# Supplementary Note: Nanobody Mutations at the Surface of a HicA Family Toxin

Target, a type II toxin-antitoxin system HicA family toxin from Gammaproteobacteria: MSKQFSQFSYPLIKRVLVEKLGFKMVEVPGSHYVFTHQDSNTLFPLPILPHQKNIALMNYRTIYNILDKRGIISKNAFQALLTEELKTILTKR

Starting nanobody, numbered sequentially from its first residue: QVQLVESGGGLVQVGGSLRLSCVVSGSISNTYVIGWYRQAPGKRREMVADITALGSTSYAGSVKGRFTISRDNAKKTSYLQMNNVKPEDTGVYYCRLILSRSYWGQGTQVTVSS

Co-folded model of the target and the binder:
Amino acid sequence: MSKQFSQFSYPLIKRVLVEKLGFKMVEVPGSHYVFTHQDSNTLFPLPILPHQKNIALMNYRTIYNILDKRGIISKNAFQALLTEELKTILTKR
Amino acid sequence: QVQLVESGGGLVQVGGSLRLSCVVSGSISNTYVIGWYRQAPGKRREMVADITALGSTSYAGSVKGRFTISRDNAKKTSYLQMNNVKPEDTGVYYCRLILSRSYWGQGTQVTVSS
Repeated sequence: MSKQFSQFSYPLIKRVLVEKLGFKMVEVPGSHYVFTHQDSNTLFPLPILPHQKNIALMNYRTIYNILDKRGIISKNAFQALLTEELKTILTKR
Repeated sequence: QVQLVESGGGLVQVGGSLRLSCVVSGSISNTYVIGWYRQAPGKRREMVADITALGSTSYAGSVKGRFTISRDNAKKTSYLQMNNVKPEDTGVYYCRLILSRSYWGQGTQVTVSS
């Protein structure tokens, strides 16, 4: 299967997770980010990648499946928040 | 202090309709996602529908085409219109605000009878 990417960048994902959904993010220097959500006891790592790079589709699906399974937010609502936030950033001028 | 109060539950015949309401009180902006969840006896609470502050909706497959979620941000109220109800729709229905912290209502019972 050829590699596929979502329409969402890592900075956008981080912004929604931290600012909208209450995640805390800690960087492990030179390695990865760790995202934690206290109310659901959820934890997952994400690789440190350039800010302008979109997240790989498989990693994006892993994130929304975790959010849904842990009861944080549904898959479709998470995608809607990302789409809405992306529009806000693009129209901020 | 944020509070959510569900109402509109009750007894409804199979194939009938019922409208649930969730009123949000307290000092909170309208930026949250509102979700409706339900729990049948002996089962896990499951998502039914949700709606973003900008009006994007999603539904569980079991209710798609039969239920409609809406919100009125000025009234701080969400509605769940339940049409063509089935026995499996029986349960306690909860509204939820999804934000950096979740807030839940106390629930309203829906019972579908033949």

Every structure and every effect on binding described here is computed; none has been measured.

## L54T/S56R/R96M

After L54T/S56R/R96M, the binder is predicted to hold on to the target far more loosely than the incumbent, here the starting design, does. In the incumbent, Leu54 and Ser56 of CDR2 both meet target Glu84, Leu54 by packing and Ser56 through a hydrogen bond. Arg96 of CDR3 hydrogen-bonds to the backbone of target Gly71 and Ile72. The mutant has no reliable predicted placement, so its new contacts cannot be read. Methionine cannot replace arginine's charged hydrogen bonding, which may contribute, but the three mutations are not separated. The incumbent stays.

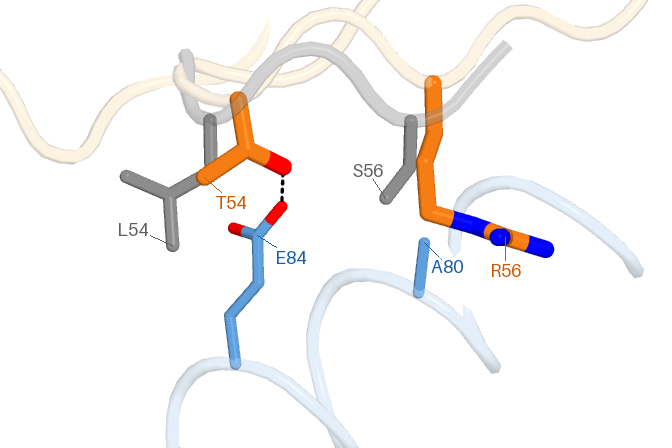
Close-up of L54T and S56R with target residues Ala80 and Glu84; the old side chains are gray, the new ones orange and the target's residues blue. These views use one predicted model apiece and draw its polar contacts as dashes; only those that persist from model to model count as bonds in the text.

## R96N

For the binder in complex with the target, the R96N mutant is predicted to be a strongly affinity-reducing change. Arg96 sits in CDR3, and its side chain hydrogen-bonds to the backbone of Gly71 and Ile72 in a target loop. With asparagine there, the modelled complex no longer settles into a trustworthy arrangement. Asparagine is polar but shorter and uncharged, so it probably cannot take over arginine's role. The incumbent is unchanged.

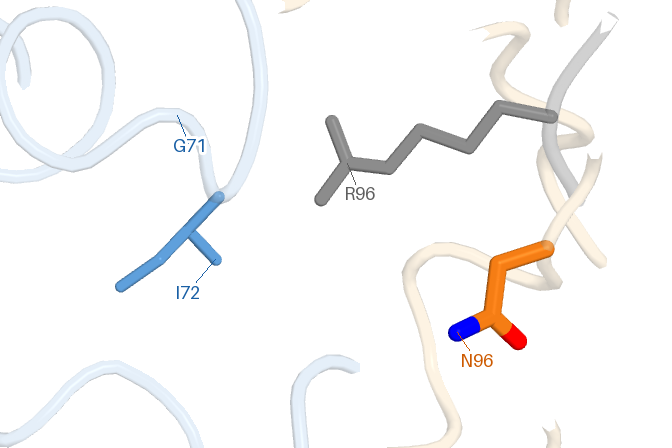
Close-up of R96N with target residues Gly71 and Ile72.

## T52Y

The T52Y mutation is predicted to reduce affinity for the target greatly. Thr52, in CDR2, both hydrogen-bonds to and packs against Glu84 on a target helix. The tyrosine mutant yields no dependable complex, so whether any of this contact survives is unknown. A likely reason is size: a large aromatic ring replaces a small side chain that already fits against the helix. The starting design remains the incumbent.

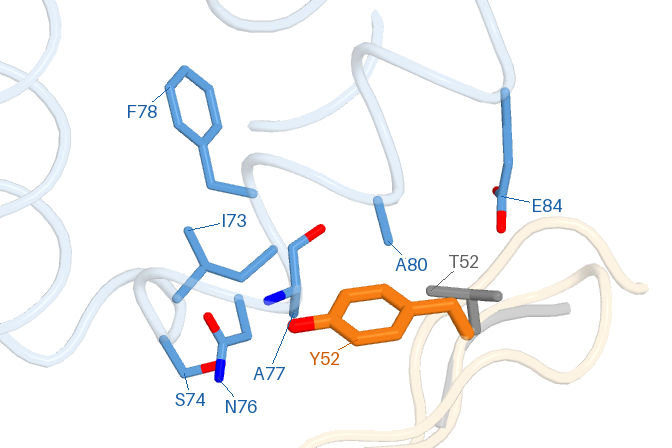
Close-up of T52Y, laid onto the earlier design's pose, with target residues Ile73, Ser74, Asn76, Ala77, Phe78, Ala80 and Glu84.

## L54I/I98V/S100G

After L54I/I98V/S100G, the binder is predicted to hold on to the target far more loosely than the incumbent does. Leu54 packs on target Glu84, Ile98 of CDR3 packs on target Ile73, and Ser100 of CDR3 shares a backbone-to-backbone hydrogen bond with target Lys20. None of these contacts can be traced in the mutant, whose predicted position is unreliable. Two of the mutations merely exchange one apolar side chain for another, and the contacts do not explain so large a loss. No single mutation can be blamed, and the incumbent stands.

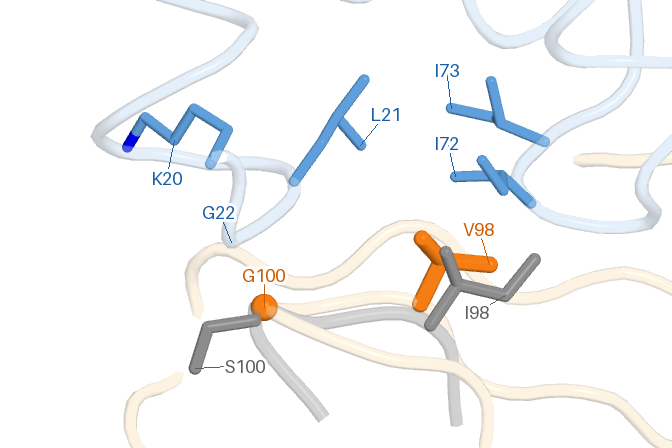
Close-up of I98V and S100G with target residues Lys20, Leu21, Gly22, Ile72 and Ile73.

## S58F

For the binder in complex with the target, the S58F mutant is predicted to be a strongly affinity-reducing change. Ser58 lies in CDR2 and rests against Asn76 on a target helix. Once phenylalanine takes its place, the model offers no credible docking. The bulky, apolar ring is probably a poor substitute for a small side chain beside polar Asn76. The mutation is not carried forward.

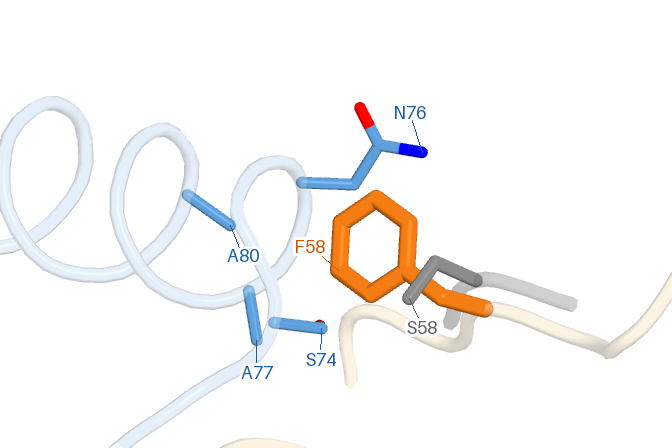
Close-up of S58F with target residues Ser74, Asn76, Ala77 and Ala80.

## I98Y

The I98Y mutation is predicted to reduce affinity for the target greatly. Ile98, in CDR3, makes an apolar contact with Ile73 in a target loop. The tyrosine mutant has no well-defined predicted complex, leaving the fate of that contact unknown. Tyrosine is larger than isoleucine and adds a polar hydroxyl, and either property may suit this apolar contact badly. The incumbent is kept.

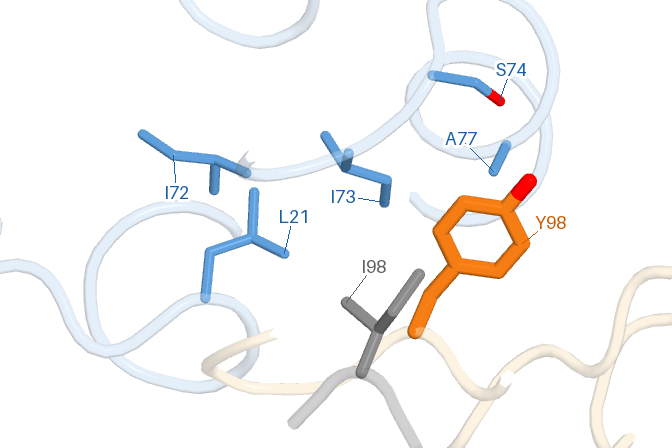
Close-up of I98Y with target residues Leu21, Ile72, Ile73, Ser74 and Ala77.

## L54Y/S56R/L99I

After L54Y/S56R/L99I, the binder is predicted to hold on to the target far more loosely than the incumbent does. Leu54 and Ser56 again start from their contacts with target Glu84, while Leu99 of CDR3 only grazes target Lys20 and Leu21. The mutant cannot be placed with confidence on the target. Arginine at position 56 might have been expected to attract the oppositely charged Glu84, yet the combination still fares badly. The contacts do not show which mutation matters, and none is retained.

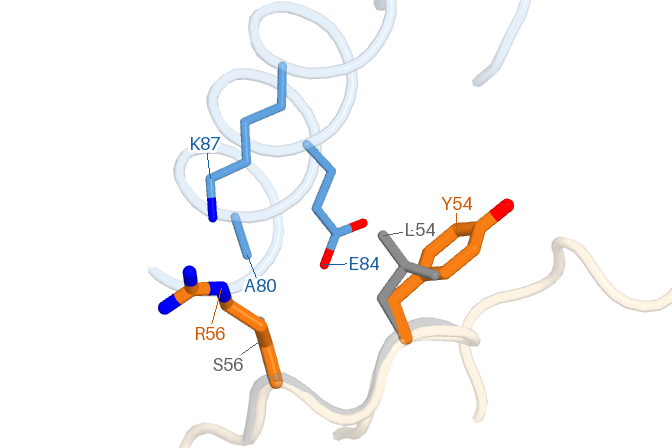
Close-up of L54Y and S56R, laid onto the earlier design's pose, with target residues Ala80, Glu84 and Lys87.

## S102P

For the binder in complex with the target, the S102P mutant is predicted to be a strongly affinity-reducing change. Ser102 belongs to CDR3 and has only a marginal contact with target Asp39. The proline mutant has no predicted placement worth interpreting. Losing so small a contact does not account for a drop of this size, and the cause remains open. The starting design is still the incumbent.

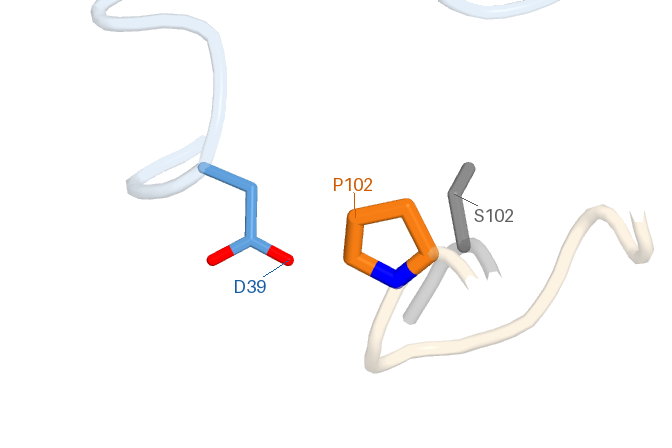
Close-up of S102P, laid onto the earlier design's pose, with target residue Asp39.

## L54H

The L54H mutation is predicted to reduce affinity for the target, by a plain margin. This mutant does have a readable interface: His54 packs against target Glu84, just as Leu54 does in the incumbent. The side chain changes from apolar to polar and aromatic, but the recorded contact is the same in kind, so it does not explain the loss. Leucine stays at position 54.

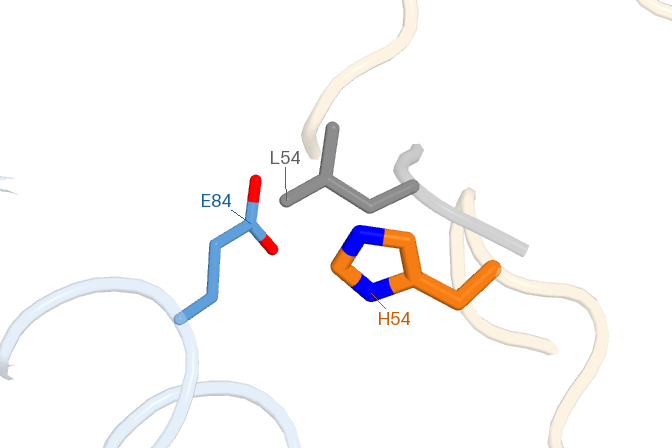
Close-up of L54H with target residue Glu84.

## T57A

After T57A, the binder is predicted to hold on to the target more tightly than the incumbent does. Position 57 is in CDR2, and neither the original threonine nor the new alanine has a lasting contact with the target. The mutation removes a polar hydroxyl and makes the side chain smaller, but the contacts offer no explanation for the gain. T57A is carried forward, and the mutant becomes the incumbent.

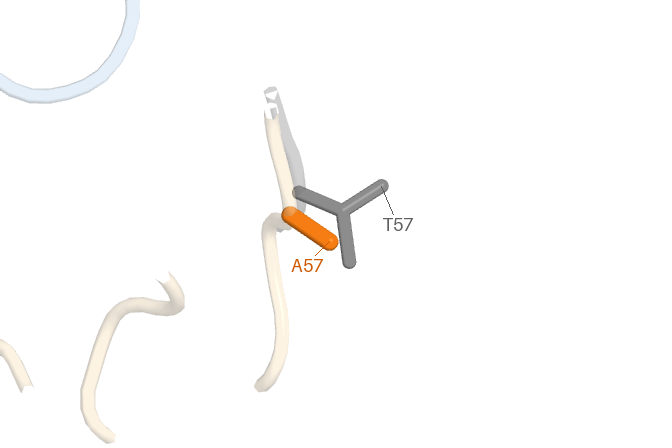
Close-up of T57A, with no target residue close enough to be drawn.

## T31N/S58G/S100G

For the binder in complex with the target, the T31N/S58G/S100G mutant is predicted to be an affinity-enhancing change. Thr31 of CDR1 has no steady contact in the incumbent; Asn31 lightly meets target Lys20. At position 58, serine's packing on target Asn76 gives way to glycine's slight contact with Ser74 and Asn76. Ser100 only brushes Lys20, Leu21, Gly22 and His37 of the target, whereas Gly100 forms a backbone-to-backbone hydrogen bond with Lys20.

Other binder residues shift too. Val33 now packs on target Ile73, Met47 packs on target Gly71, and Tyr37 hydrogen-bonds to the backbone of Gly71. In exchange, Thr52 loses its packing on Glu84 and Ile98 loses its packing on Ile73. The new contacts may outweigh the lost ones, but the benefit cannot be assigned to any one mutation. All three are carried forward together.

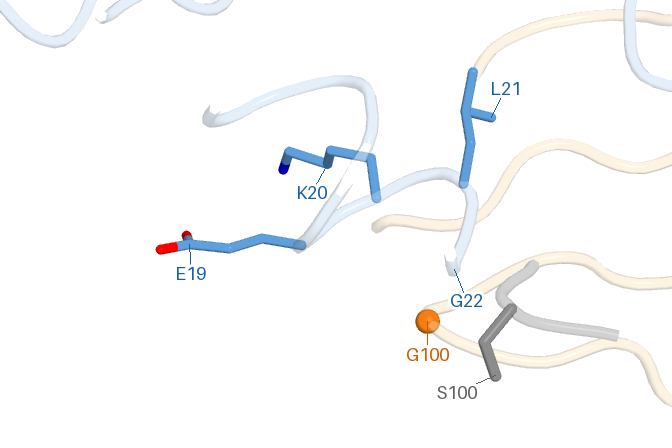
Close-up of S100G with target residues Glu19, Lys20, Leu21 and Gly22.

## D50T

The D50T mutation is predicted to reduce affinity for the target greatly. Asp50, in CDR2, packs on Ser74 in a target loop and hydrogen-bonds to both its side chain and its backbone. With threonine, the computed complex is too uncertain to show what replaces these contacts. Threonine is polar but lacks aspartate's negative charge, which probably weakens its hold on Ser74. Aspartate is retained in the incumbent.

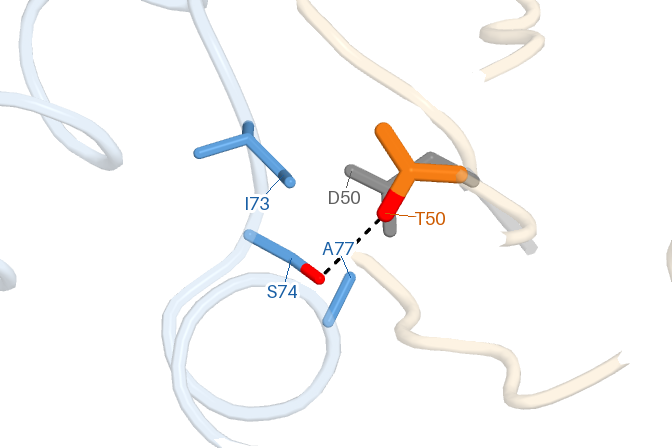
Close-up of D50T with target residues Ile73, Ser74 and Ala77.

## A53P

After A53P, the binder is predicted to hold on to the target more tightly than the incumbent does. Ala53 of CDR2 has no steady contact with the target, while Pro53 packs on Leu81 of a target helix. Elsewhere, Asn31 gains a hydrogen bond to target Lys20, and the backbone of Leu54 gains one to target Glu84. Proline's larger apolar side chain probably suits Leu81 better than alanine's small methyl group. A53P joins the earlier accepted mutations in the new incumbent.

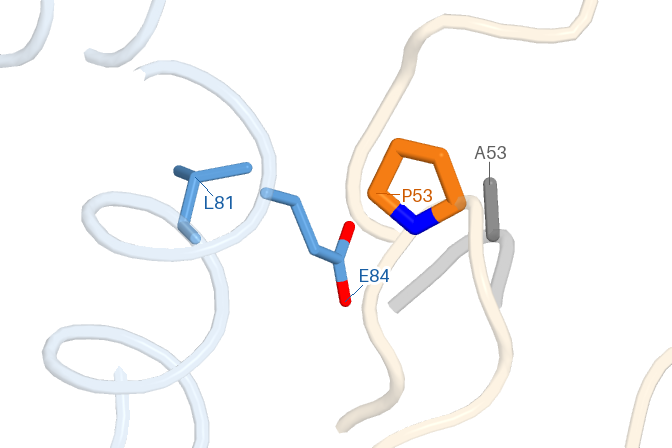
Close-up of A53P with target residues Leu81 and Glu84.

## T52R

For the binder in complex with the target, the T52R mutant is predicted to be a strongly affinity-reducing change. In the present incumbent, Thr52 packs on target Ala77 and Leu81 and hydrogen-bonds to target Glu84. The arginine mutant has no predicted position firm enough to interpret. Opposite charge could favor Glu84, but arginine is much larger than threonine and may not fit beside Ala77 and Leu81. The incumbent keeps Thr52.

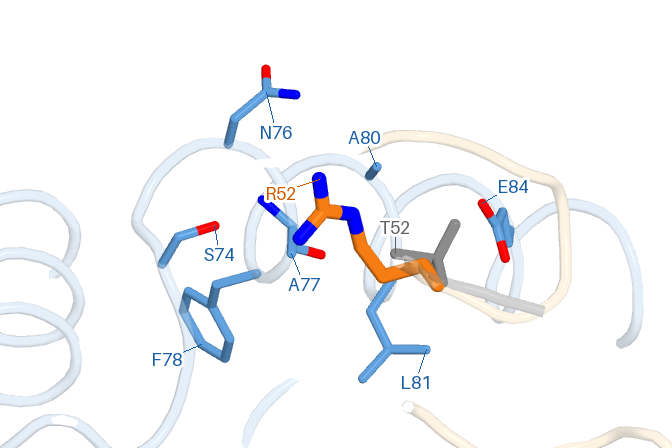
Close-up of T52R, laid onto the earlier design's pose, with target residues Ser74, Asn76, Ala77, Phe78, Ala80, Leu81 and Glu84.

## T52I/L54D/I98V

The T52I/L54D/I98V mutation is predicted to reduce affinity for the target greatly. Here the contacts can be followed. Ile52 packs on target Ala77, Ala80 and Leu81, but threonine's hydrogen bond to Glu84 is gone. Leu54 had packed on Glu84 and bonded to it through its backbone; Asp54 instead brings a second negative charge close to that residue. Val98 keeps isoleucine's packing on target Leu21. Charge repulsion at position 54 is a plausible contributor, although the mutations are not tested apart. None is carried forward.

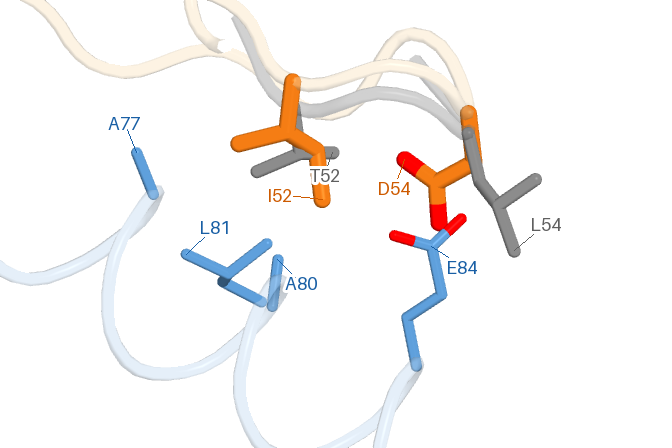
Close-up of T52I and L54D with target residues Ala77, Ala80, Leu81 and Glu84.

## R96Y

After R96Y, the binder is predicted to hold on to the target far more loosely than the incumbent does. Arg96 hydrogen-bonds to the backbone of target Gly71 and Ile72; Tyr96 has only a faint contact with Ile72. Tyr37 gains packing on target Gly71, but Asn31 loses its hydrogen bond to Lys20 and the backbone of Leu54 loses its bond to Glu84. The uncharged tyrosine evidently does not recover arginine's contacts in the model, which probably accounts for part of the loss. Arginine remains in the incumbent.

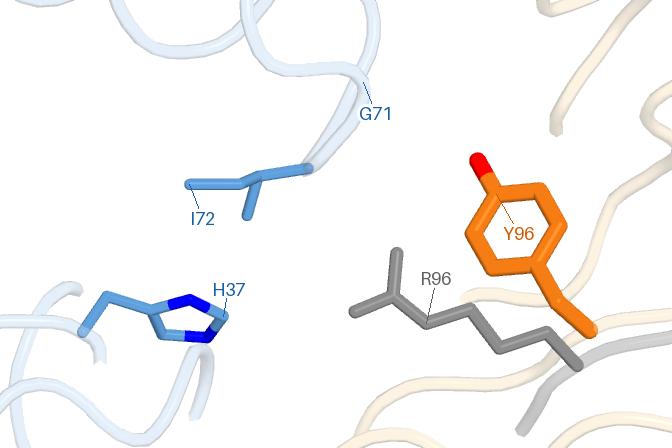
Close-up of R96Y with target residues His37, Gly71 and Ile72.

## L99Y

For the binder in complex with the target, the L99Y mutant is predicted to be an affinity-neutral change. Leu99 of CDR3 lightly touches target Glu19 and Lys20, and Tyr99 touches only Lys20, just as lightly. Gly100 beside it gains a backbone-to-backbone hydrogen bond with target Gly22. With so little side-chain contact before or after, a small effect is unsurprising. The mutation is not adopted, and the incumbent keeps Leu99.

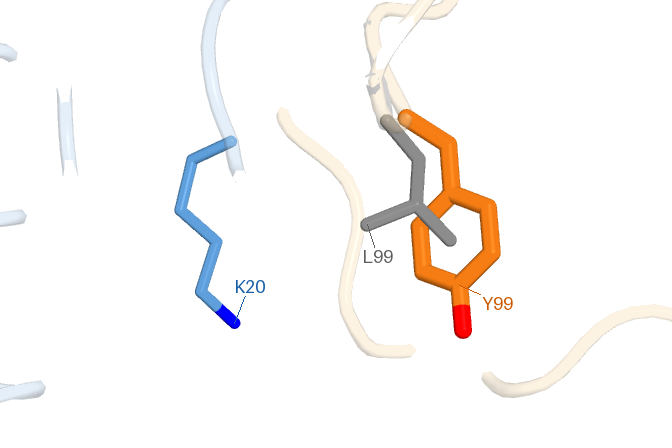
Close-up of L99Y with target residue Lys20.

## Final design

The best design overall is the A53P mutant, which also carries T57A and T31N/S58G/S100G. It is predicted to bind far more tightly than the starting nanobody, through an interface modelled with confidence.

Final nanobody: QVQLVESGGGLVQVGGSLRLSCVVSGSISNNYVIGWYRQAPGKRREMVADITPLGSAGYAGSVKGRFTISRDNAKKTSYLQMNNVKPEDTGVYYCRLILGRSYWGQGTQVTVSS

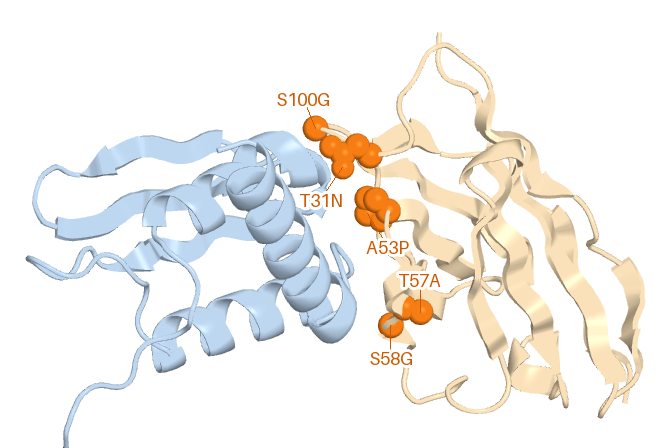
The whole final complex, with the target pale blue, the binder pale orange and the side chains that differ from the start shown as orange spheres.

## What this target wants from a binder

The predictions favor keeping arginine at position 96, where its side chain reaches the backbone of target Gly71 and Ile72. Asparagine and tyrosine each fail there alone, and methionine fails in combination. They also favor aspartate at position 50 for its bonds to target Ser74; threonine is the only alternative tried.

Along the target helix that carries Ala77, Leu81 and Glu84, position 52 appears to need a small side chain that can also hydrogen-bond, as threonine does. Tyrosine and arginine are both predicted to be costly. Isoleucine keeps the apolar packing but loses the bond to Glu84, and its own effect is unresolved. Proline at position 53 is favored for its packing on Leu81. Leucine is the best-supported choice at position 54: histidine is worse alone, and every combination replacing leucine also loses. Aspartate there carries the added risk of repelling Glu84.

At position 58, the predictions favor staying small: phenylalanine is strongly disfavored, while glycine appears in an improved combination. Asparagine at 31 and glycine at 100 arrived in that same combination, so their separate worth is unknown. Both meet Lys20 in the final model, Asn31 by a hydrogen bond and Gly100 through its backbone. S100G also appears in a losing combination on the starting design, which is reason for caution.

Isoleucine at position 98 supplies apolar contact, finally with target Leu21. Tyrosine is disfavored there, while valine is untested alone. Position 99 tolerates tyrosine without clear gain. Alanine at 57 is favored, and in the final model its backbone bonds to target Asn76, though this does not establish why the mutation helped. Proline at 102 is best avoided, for reasons the contacts leave unclear.